Scientist: The target is UPF0147 protein GXO28_07170, from Methanopyri.

Target sequence: MTDYSQIFEQCRQLLDERIIQDDQIPRNVRRAAKKAIEILEDEGQSPGVRASTAISTLEEVVNDQNTPEYARPVLLQVIAALEQVRDEV

Starting minibinder sequence: SERIQRELRKKARELAKEIGGITEQQVEQAMALLAGLTATGNREYLEKAEELAKKRLSPDLQKIFTALLKLYKKLAAEEQ

Co-folded model of the target and the binder:
Amino acid sequence: MTDYSQIFEQCRQLLDERIIQDDQIPRNVRRAAKKAIEILEDEGQSPGVRASTAISTLEEVVNDQNTPEYARPVLLQVIAALEQVRDEV
Amino acid sequence: SERIQRELRKKARELAKEIGGITEQQVEQAMALLAGLTATGNREYLEKAEELAKKRLSPDLQKIFTALLKLYKKLAAEEQ
């Protein structure tokens, strides 16, 4: 089993490097990515709750008309990885 | 692996060209969804892959994703 901490770290890196650090991505999308990272880092919640809450946060922006098309693959990759953690718990 | 990723991307681009009207960024959506789904290495989770593709991808990208999933399963089995 690849443990959830490795998955969460991979997701954090993608969100930070590909979404948050890109000033061309609208602020609401970057804000959702920051919130998702904060949710994933909250060790006071179970991994399943952290994954589920982060997915819900990212779903708010993944199909938003203002989300650049080049940002969607990154958001989808993160959501898909988190779905696996959510479903195992 | 890097080899599997190269083969998958090559296949995705071939299919995108055959279908027409599919951008590189759209191809990346199908590739990214598969990458996320395979992050754990648990191949049993791939049974839910088609359901997620229907939820997340356009119909044309769903066709590409289905072909990528088949190729991934073949290449992953060959590495074991």

Colleague: Every structure and outcome here is predicted, and none is measured.

Scientist: The starting binder is our template. Is T23R with N42Y favourable or unfavourable for binding?

Colleague: Strongly unfavourable, by prediction. Both replacements sit in binder loops, where T23 only grazes target E69 and N42 grazes target E88. The candidate cannot be placed reliably on the target, and those faint contacts don't explain why.

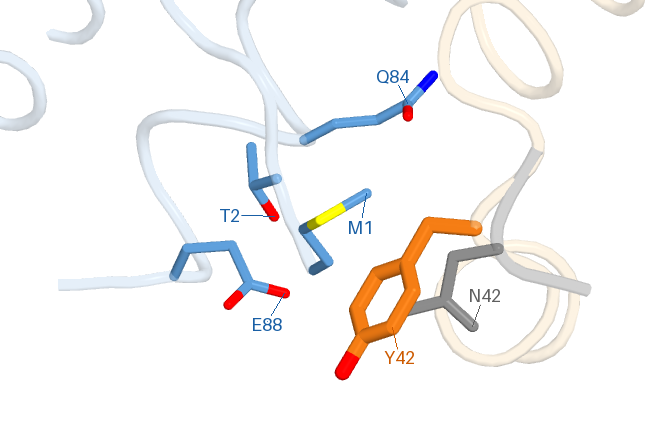
Binder N42Y near target M1, T2, Q84 and E88, with the old side chain gray, the new one orange and target residues blue. Dashes in these pictures mark polar contacts in a single prediction; the text follows the consensus of the predictions, so the two can differ.

Scientist: Is the A32F candidate a weaker or stronger partner?

Colleague: Much weaker, as modelled. A32, in binder helix 2, rests its methyl group against target P73 and Q77. With phenylalanine, no convincing complex forms, which suggests there is too little room for a ring.

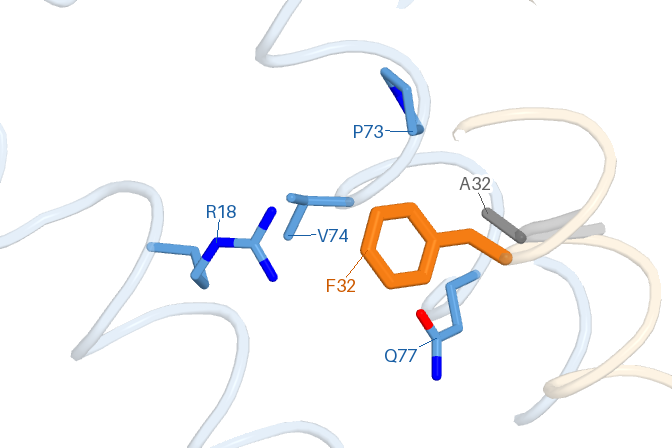
Binder A32F overlaid on the template's pose, beside target R18, P73, V74 and Q77.

Scientist: Does Q25I with A32R gain or lose affinity against the template?

Colleague: It loses a great deal of predicted affinity. Binder Q25, also in helix 2, lies against target E69 and Y70. Isoleucine removes its amide, while arginine puts a long, charged chain at binder position 32. The docking becomes uncertain; crowding is plausible again, but either replacement could be responsible.

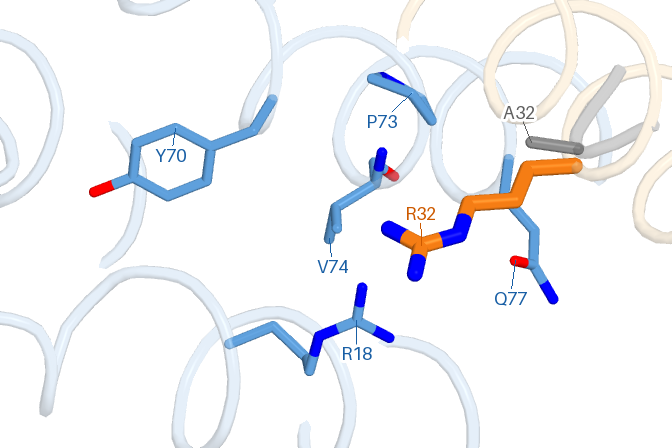
Binder A32R overlaid on the template's pose, beside target R18, Y70, P73, V74 and Q77.

Scientist: Can K55R be regarded as beneficial for engaging the target?

Colleague: No, it is predicted to be detrimental. K55, in binder helix 3, forms a salt bridge with target E59. Arginine pairs with target E83 instead and comes close to target R86, so the lost pairing and repulsion between positive charges may outweigh the new bridge.

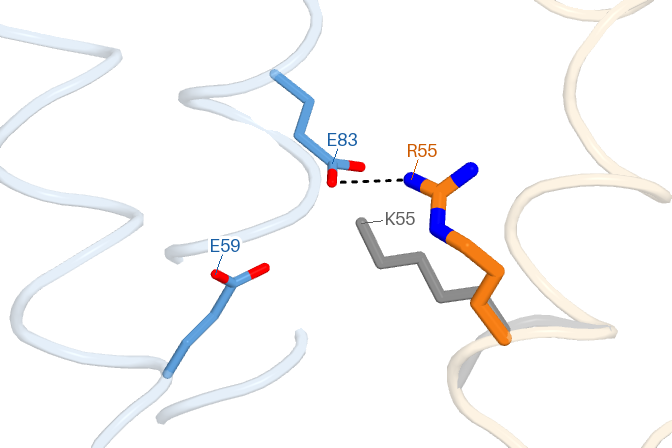
Binder K55R with target E59 and E83.

Scientist: Can I order Q29W with G36L without worrying about losing binding?

Colleague: No, binding is expected to drop sharply. In binder helix 2, Q29 hydrogen-bonds to target R72 and touches P73 and L76, while binder G36 makes a backbone hydrogen bond with target Q84. The candidate has no dependable placement, perhaps because these close contacts cannot accommodate the added bulk.

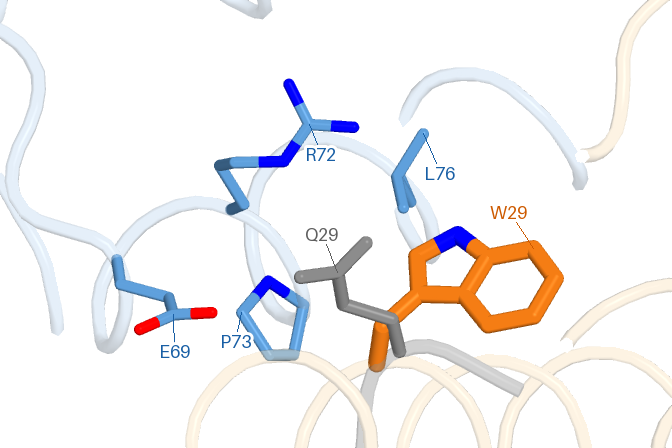
Binder Q29W overlaid on the template's pose, beside target E69, R72, P73 and L76.

Scientist: Is A32V with K48N favourable or unfavourable?

Colleague: Very unfavourable in the prediction, with no clear binding arrangement. Valine adds a branched side chain facing target P73 and Q77. In binder helix 3, neutral asparagine cannot reproduce the salt bridge from K48 to target D87. Either could account for the loss.

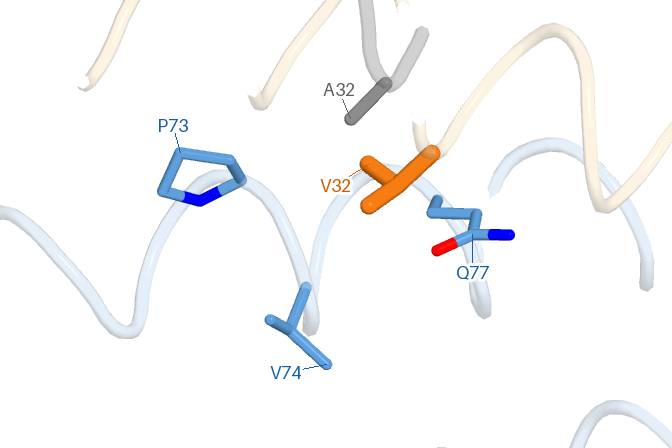
Binder A32V with target P73, V74 and Q77.

Scientist: Does E28Q with A35L make a weaker or stronger partner?

Colleague: Weaker, the prediction suggests. Both sit in binder helix 2. Glutamine keeps the contact with target P73, but leucine hardly meets target Q77, where alanine fitted closely. Binder T40 also stops resting against target Q84, so the larger side chain may disturb how the helix sits.

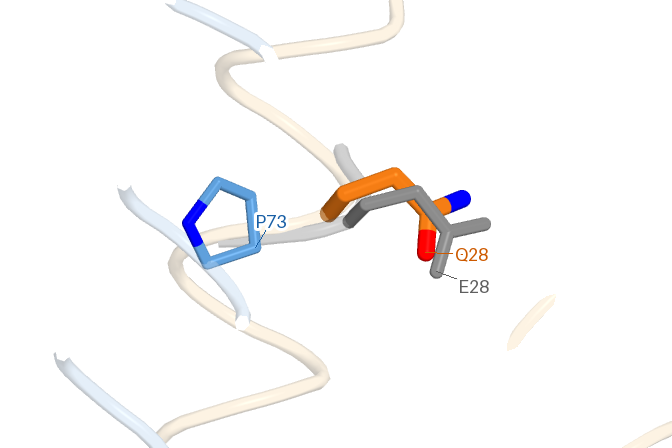
Binder E28Q with target P73.

Scientist: Does A32G gain or lose affinity?

Colleague: It gains predicted affinity and becomes the template. Without the methyl group, binder position 32 only brushes target P73 and Q77, so extra contact there is not the explanation. Glycine may let the surrounding helix settle more comfortably, which would fit the losses in every candidate with a larger residue there.

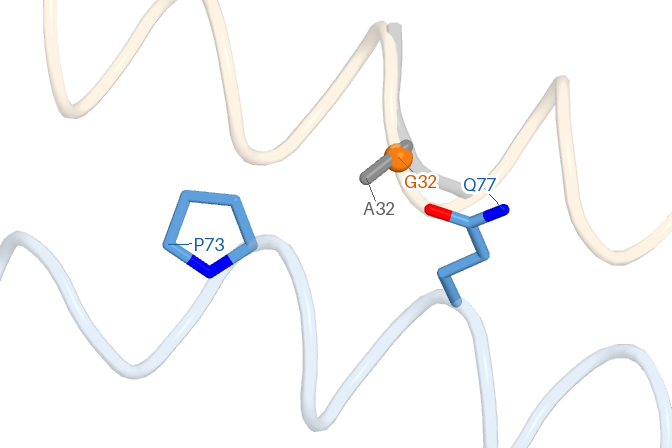
Binder A32G with target P73 and Q77.

Scientist: With A32G carried forward, is E28R plus L37F beneficial?

Colleague: No, it is computed to be highly detrimental. Binder E28 touches target P73, while binder L37, further along helix 2, rests on target A80 and makes a backbone hydrogen bond with Q84. The candidate finds no reliable fit, and the charge reversal cannot be separated from the added ring.

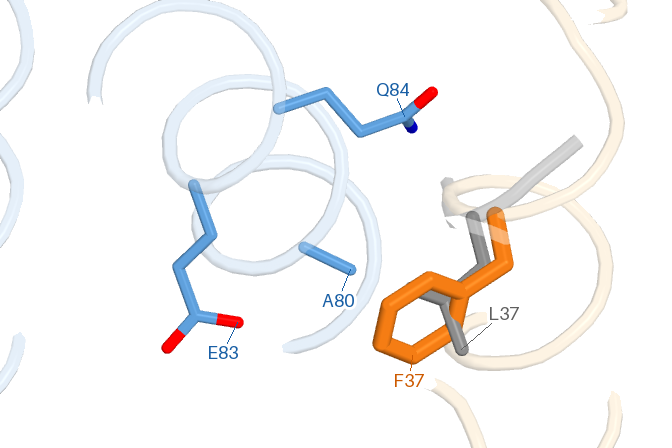
Binder L37F overlaid on the template's pose, beside target A80, E83 and Q84.

Scientist: Can I order Q26L with L57V and expect to keep binding?

Colleague: No, predicted binding falls steeply, and the complex becomes uncertain. Q26 in binder helix 2 scarcely reaches target E69, and L57 in a binder loop just skims target L76. Such marginal contacts leave the loss unexplained.

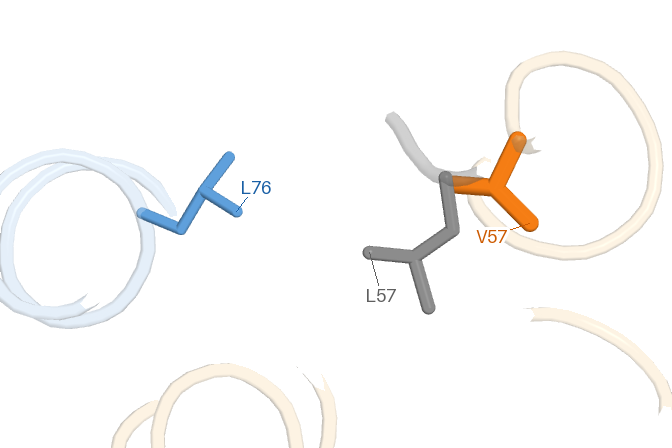
Binder L57V overlaid on the template's pose, beside target L76.

Scientist: Is T40Q with R56Y favourable or unfavourable?

Colleague: Strongly unfavourable, as computed. Binder loop residue T40 touches target I7 and hydrogen-bonds to Q84; glutamine bonds to target Q6 instead. R56 in binder helix 3 forms salt bridges with target E59 and E83, whereas tyrosine lies against target V62. The binder shifts, and its K48 gains a bridge to target E83, but helix 2 loses contacts with target P73, Q77 and Q84.

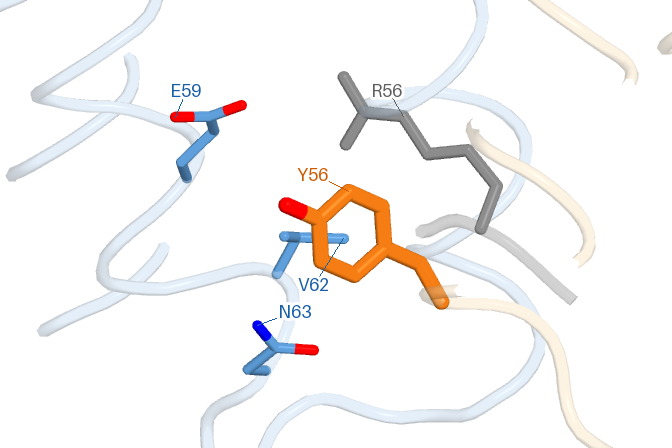
Binder R56Y with target E59, V62 and N63, the old binder overlaid on the new pose.

Scientist: Is the E51R candidate weaker or stronger?

Colleague: Apparently neither, by prediction, so the template stays. Position 51 in binder helix 3 makes no lasting target contact with either side chain. Hydrogen bonds from binder G36, L37 and T40 to target Q84 disappear, so the contacts don't explain the unchanged outcome.

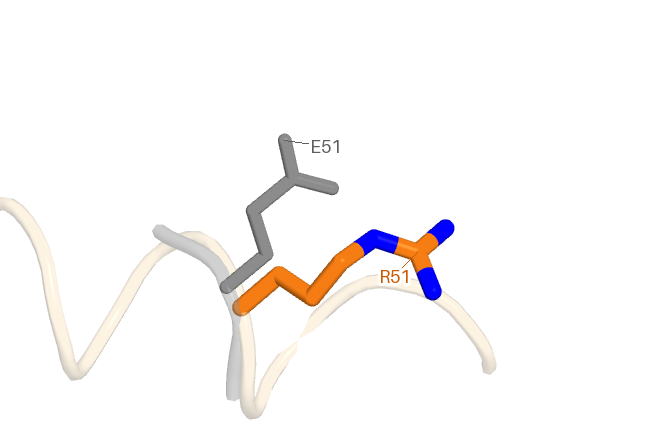
Binder E51R, with no target residue near enough to draw.

Scientist: Does Q26E with Q29E gain or lose affinity?

Colleague: It loses much of its modelled affinity. Binder E29 still lies against target R72, P73 and L76 and even adds a salt bridge to R72, while binder position 26 loses its faint touch on target E69. The contacts don't account for this, though two new negative charges near that glutamate could be costly.

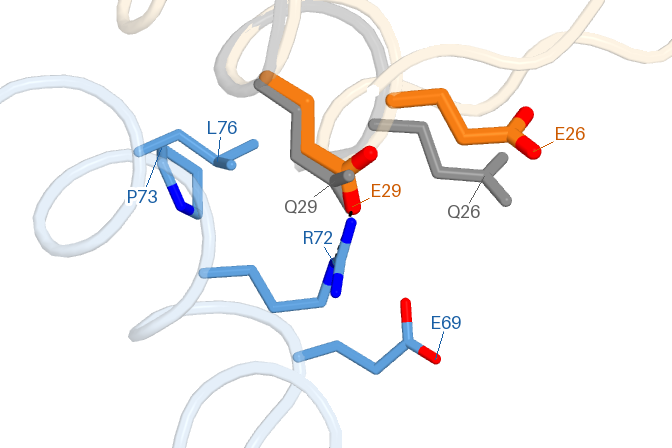
Binder Q29E and Q26E with target E69, R72, P73 and L76.

Scientist: Can K48R with R56Y be regarded as beneficial?

Colleague: Yes, it is predicted to be beneficial, and both join the template. Binder K48 had only grazed target D87 in the A32G template; arginine lies against it and forms a salt bridge. Binder Y56 gives up the bridges to target E59 and E83, but hydrogen-bonds to E59, keeps L76, adds I79 and makes a backbone hydrogen bond with R72. Tyrosine's ring and hydroxyl plausibly suit this partly hydrophobic, partly acidic patch.

Elsewhere, binder L52 gains contact with target E83, binder K55 regains its bridge to target E59, and binder Y45 moves its hydrogen bond from target D87 to E88. R56Y fared badly alongside T40Q, so its companion seems to matter, and neither replacement earns the credit alone.

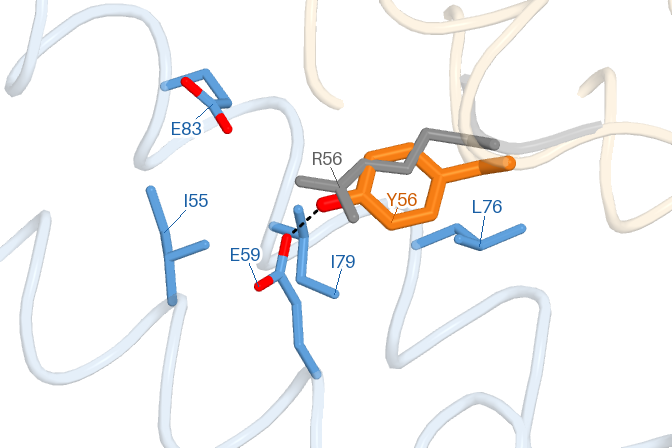
Binder R56Y with target I55, E59, L76, I79 and E83.

Scientist: Can I order Q25E with Q29R on that template without losing binding?

Colleague: No, binding is expected to drop. Binder E25 loses target Y70 and sits near the like charge of target E69. Binder R29 bridges to that glutamate, but trades the hydrogen bond with target R72 for a likely repulsion. Binder Y56 also loses its backbone bond with target R72.

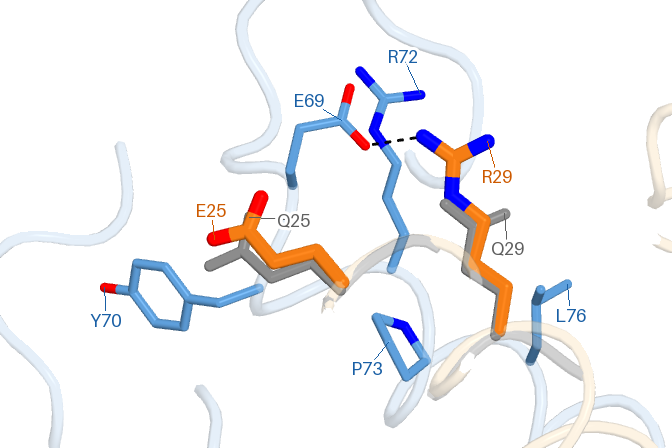
Binder Q29R and Q25E with target E69, Y70, R72, P73 and L76.

Scientist: Is T40I favourable or unfavourable?

Colleague: Strongly unfavourable, by prediction, with no trustworthy docking. Binder T40 touches target I7 and hydrogen-bonds to target Q84. Isoleucine is similarly branched but larger and has no hydroxyl. Together with the T40Q candidate, this suggests the site needs something both small and polar.

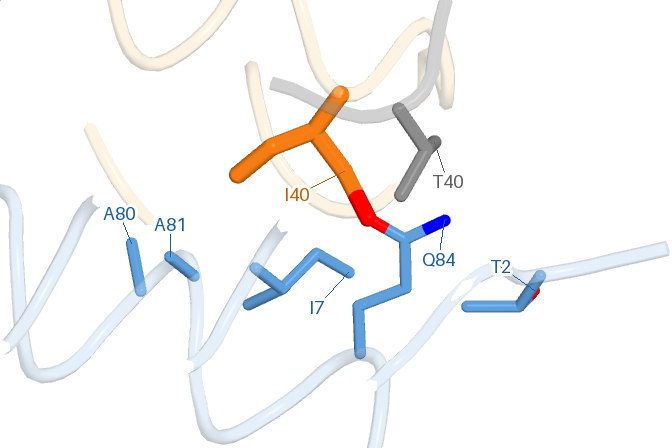
Binder T40I with target T2, I7, A80, A81 and Q84.

Scientist: Which design is best overall?

Colleague: The one carrying A32G, K48R and R56Y. It is predicted to bind far better than the start, with a confidently modelled interface.

Final sequence: SERIQRELRKKARELAKEIGGITEQQVEQAMGLLAGLTATGNREYLERAEELAKKYLSPDLQKIFTALLKLYKKLAAEEQ

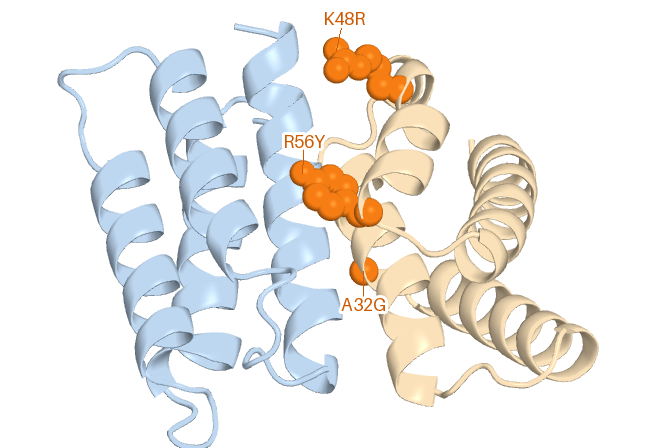
The final complex, target pale blue and binder pale orange, with the replacements A32G, K48R and R56Y as orange spheres.

Scientist: What does this target want from a binder?

Colleague: The predictions favour a binder helix 2 that lies close to target P73, Q77, A80 and Q84, with glycine at binder position 32 and the existing A35, G36 and L37. They favour keeping neutral glutamines at binder positions 25 and 29, facing the mixed charges of target E69 and R72, and small, polar threonine at binder position 40.

Binder helix 3 meets a more acidic surface. There they favour positive side chains at binder positions 48 and 55, arginine for target D87 and lysine for target E59. Binder Y45 reaches target E88, and binder Y56, alongside R48, spans target E59, L76 and I79.

The clearest things to avoid in the binder are bulk at 32, isoleucine at 40 and arginine at 55. Paired replacements also argue, less directly, against enlarging the other helix 2 contacts or adding charge at 25, 26 and 29.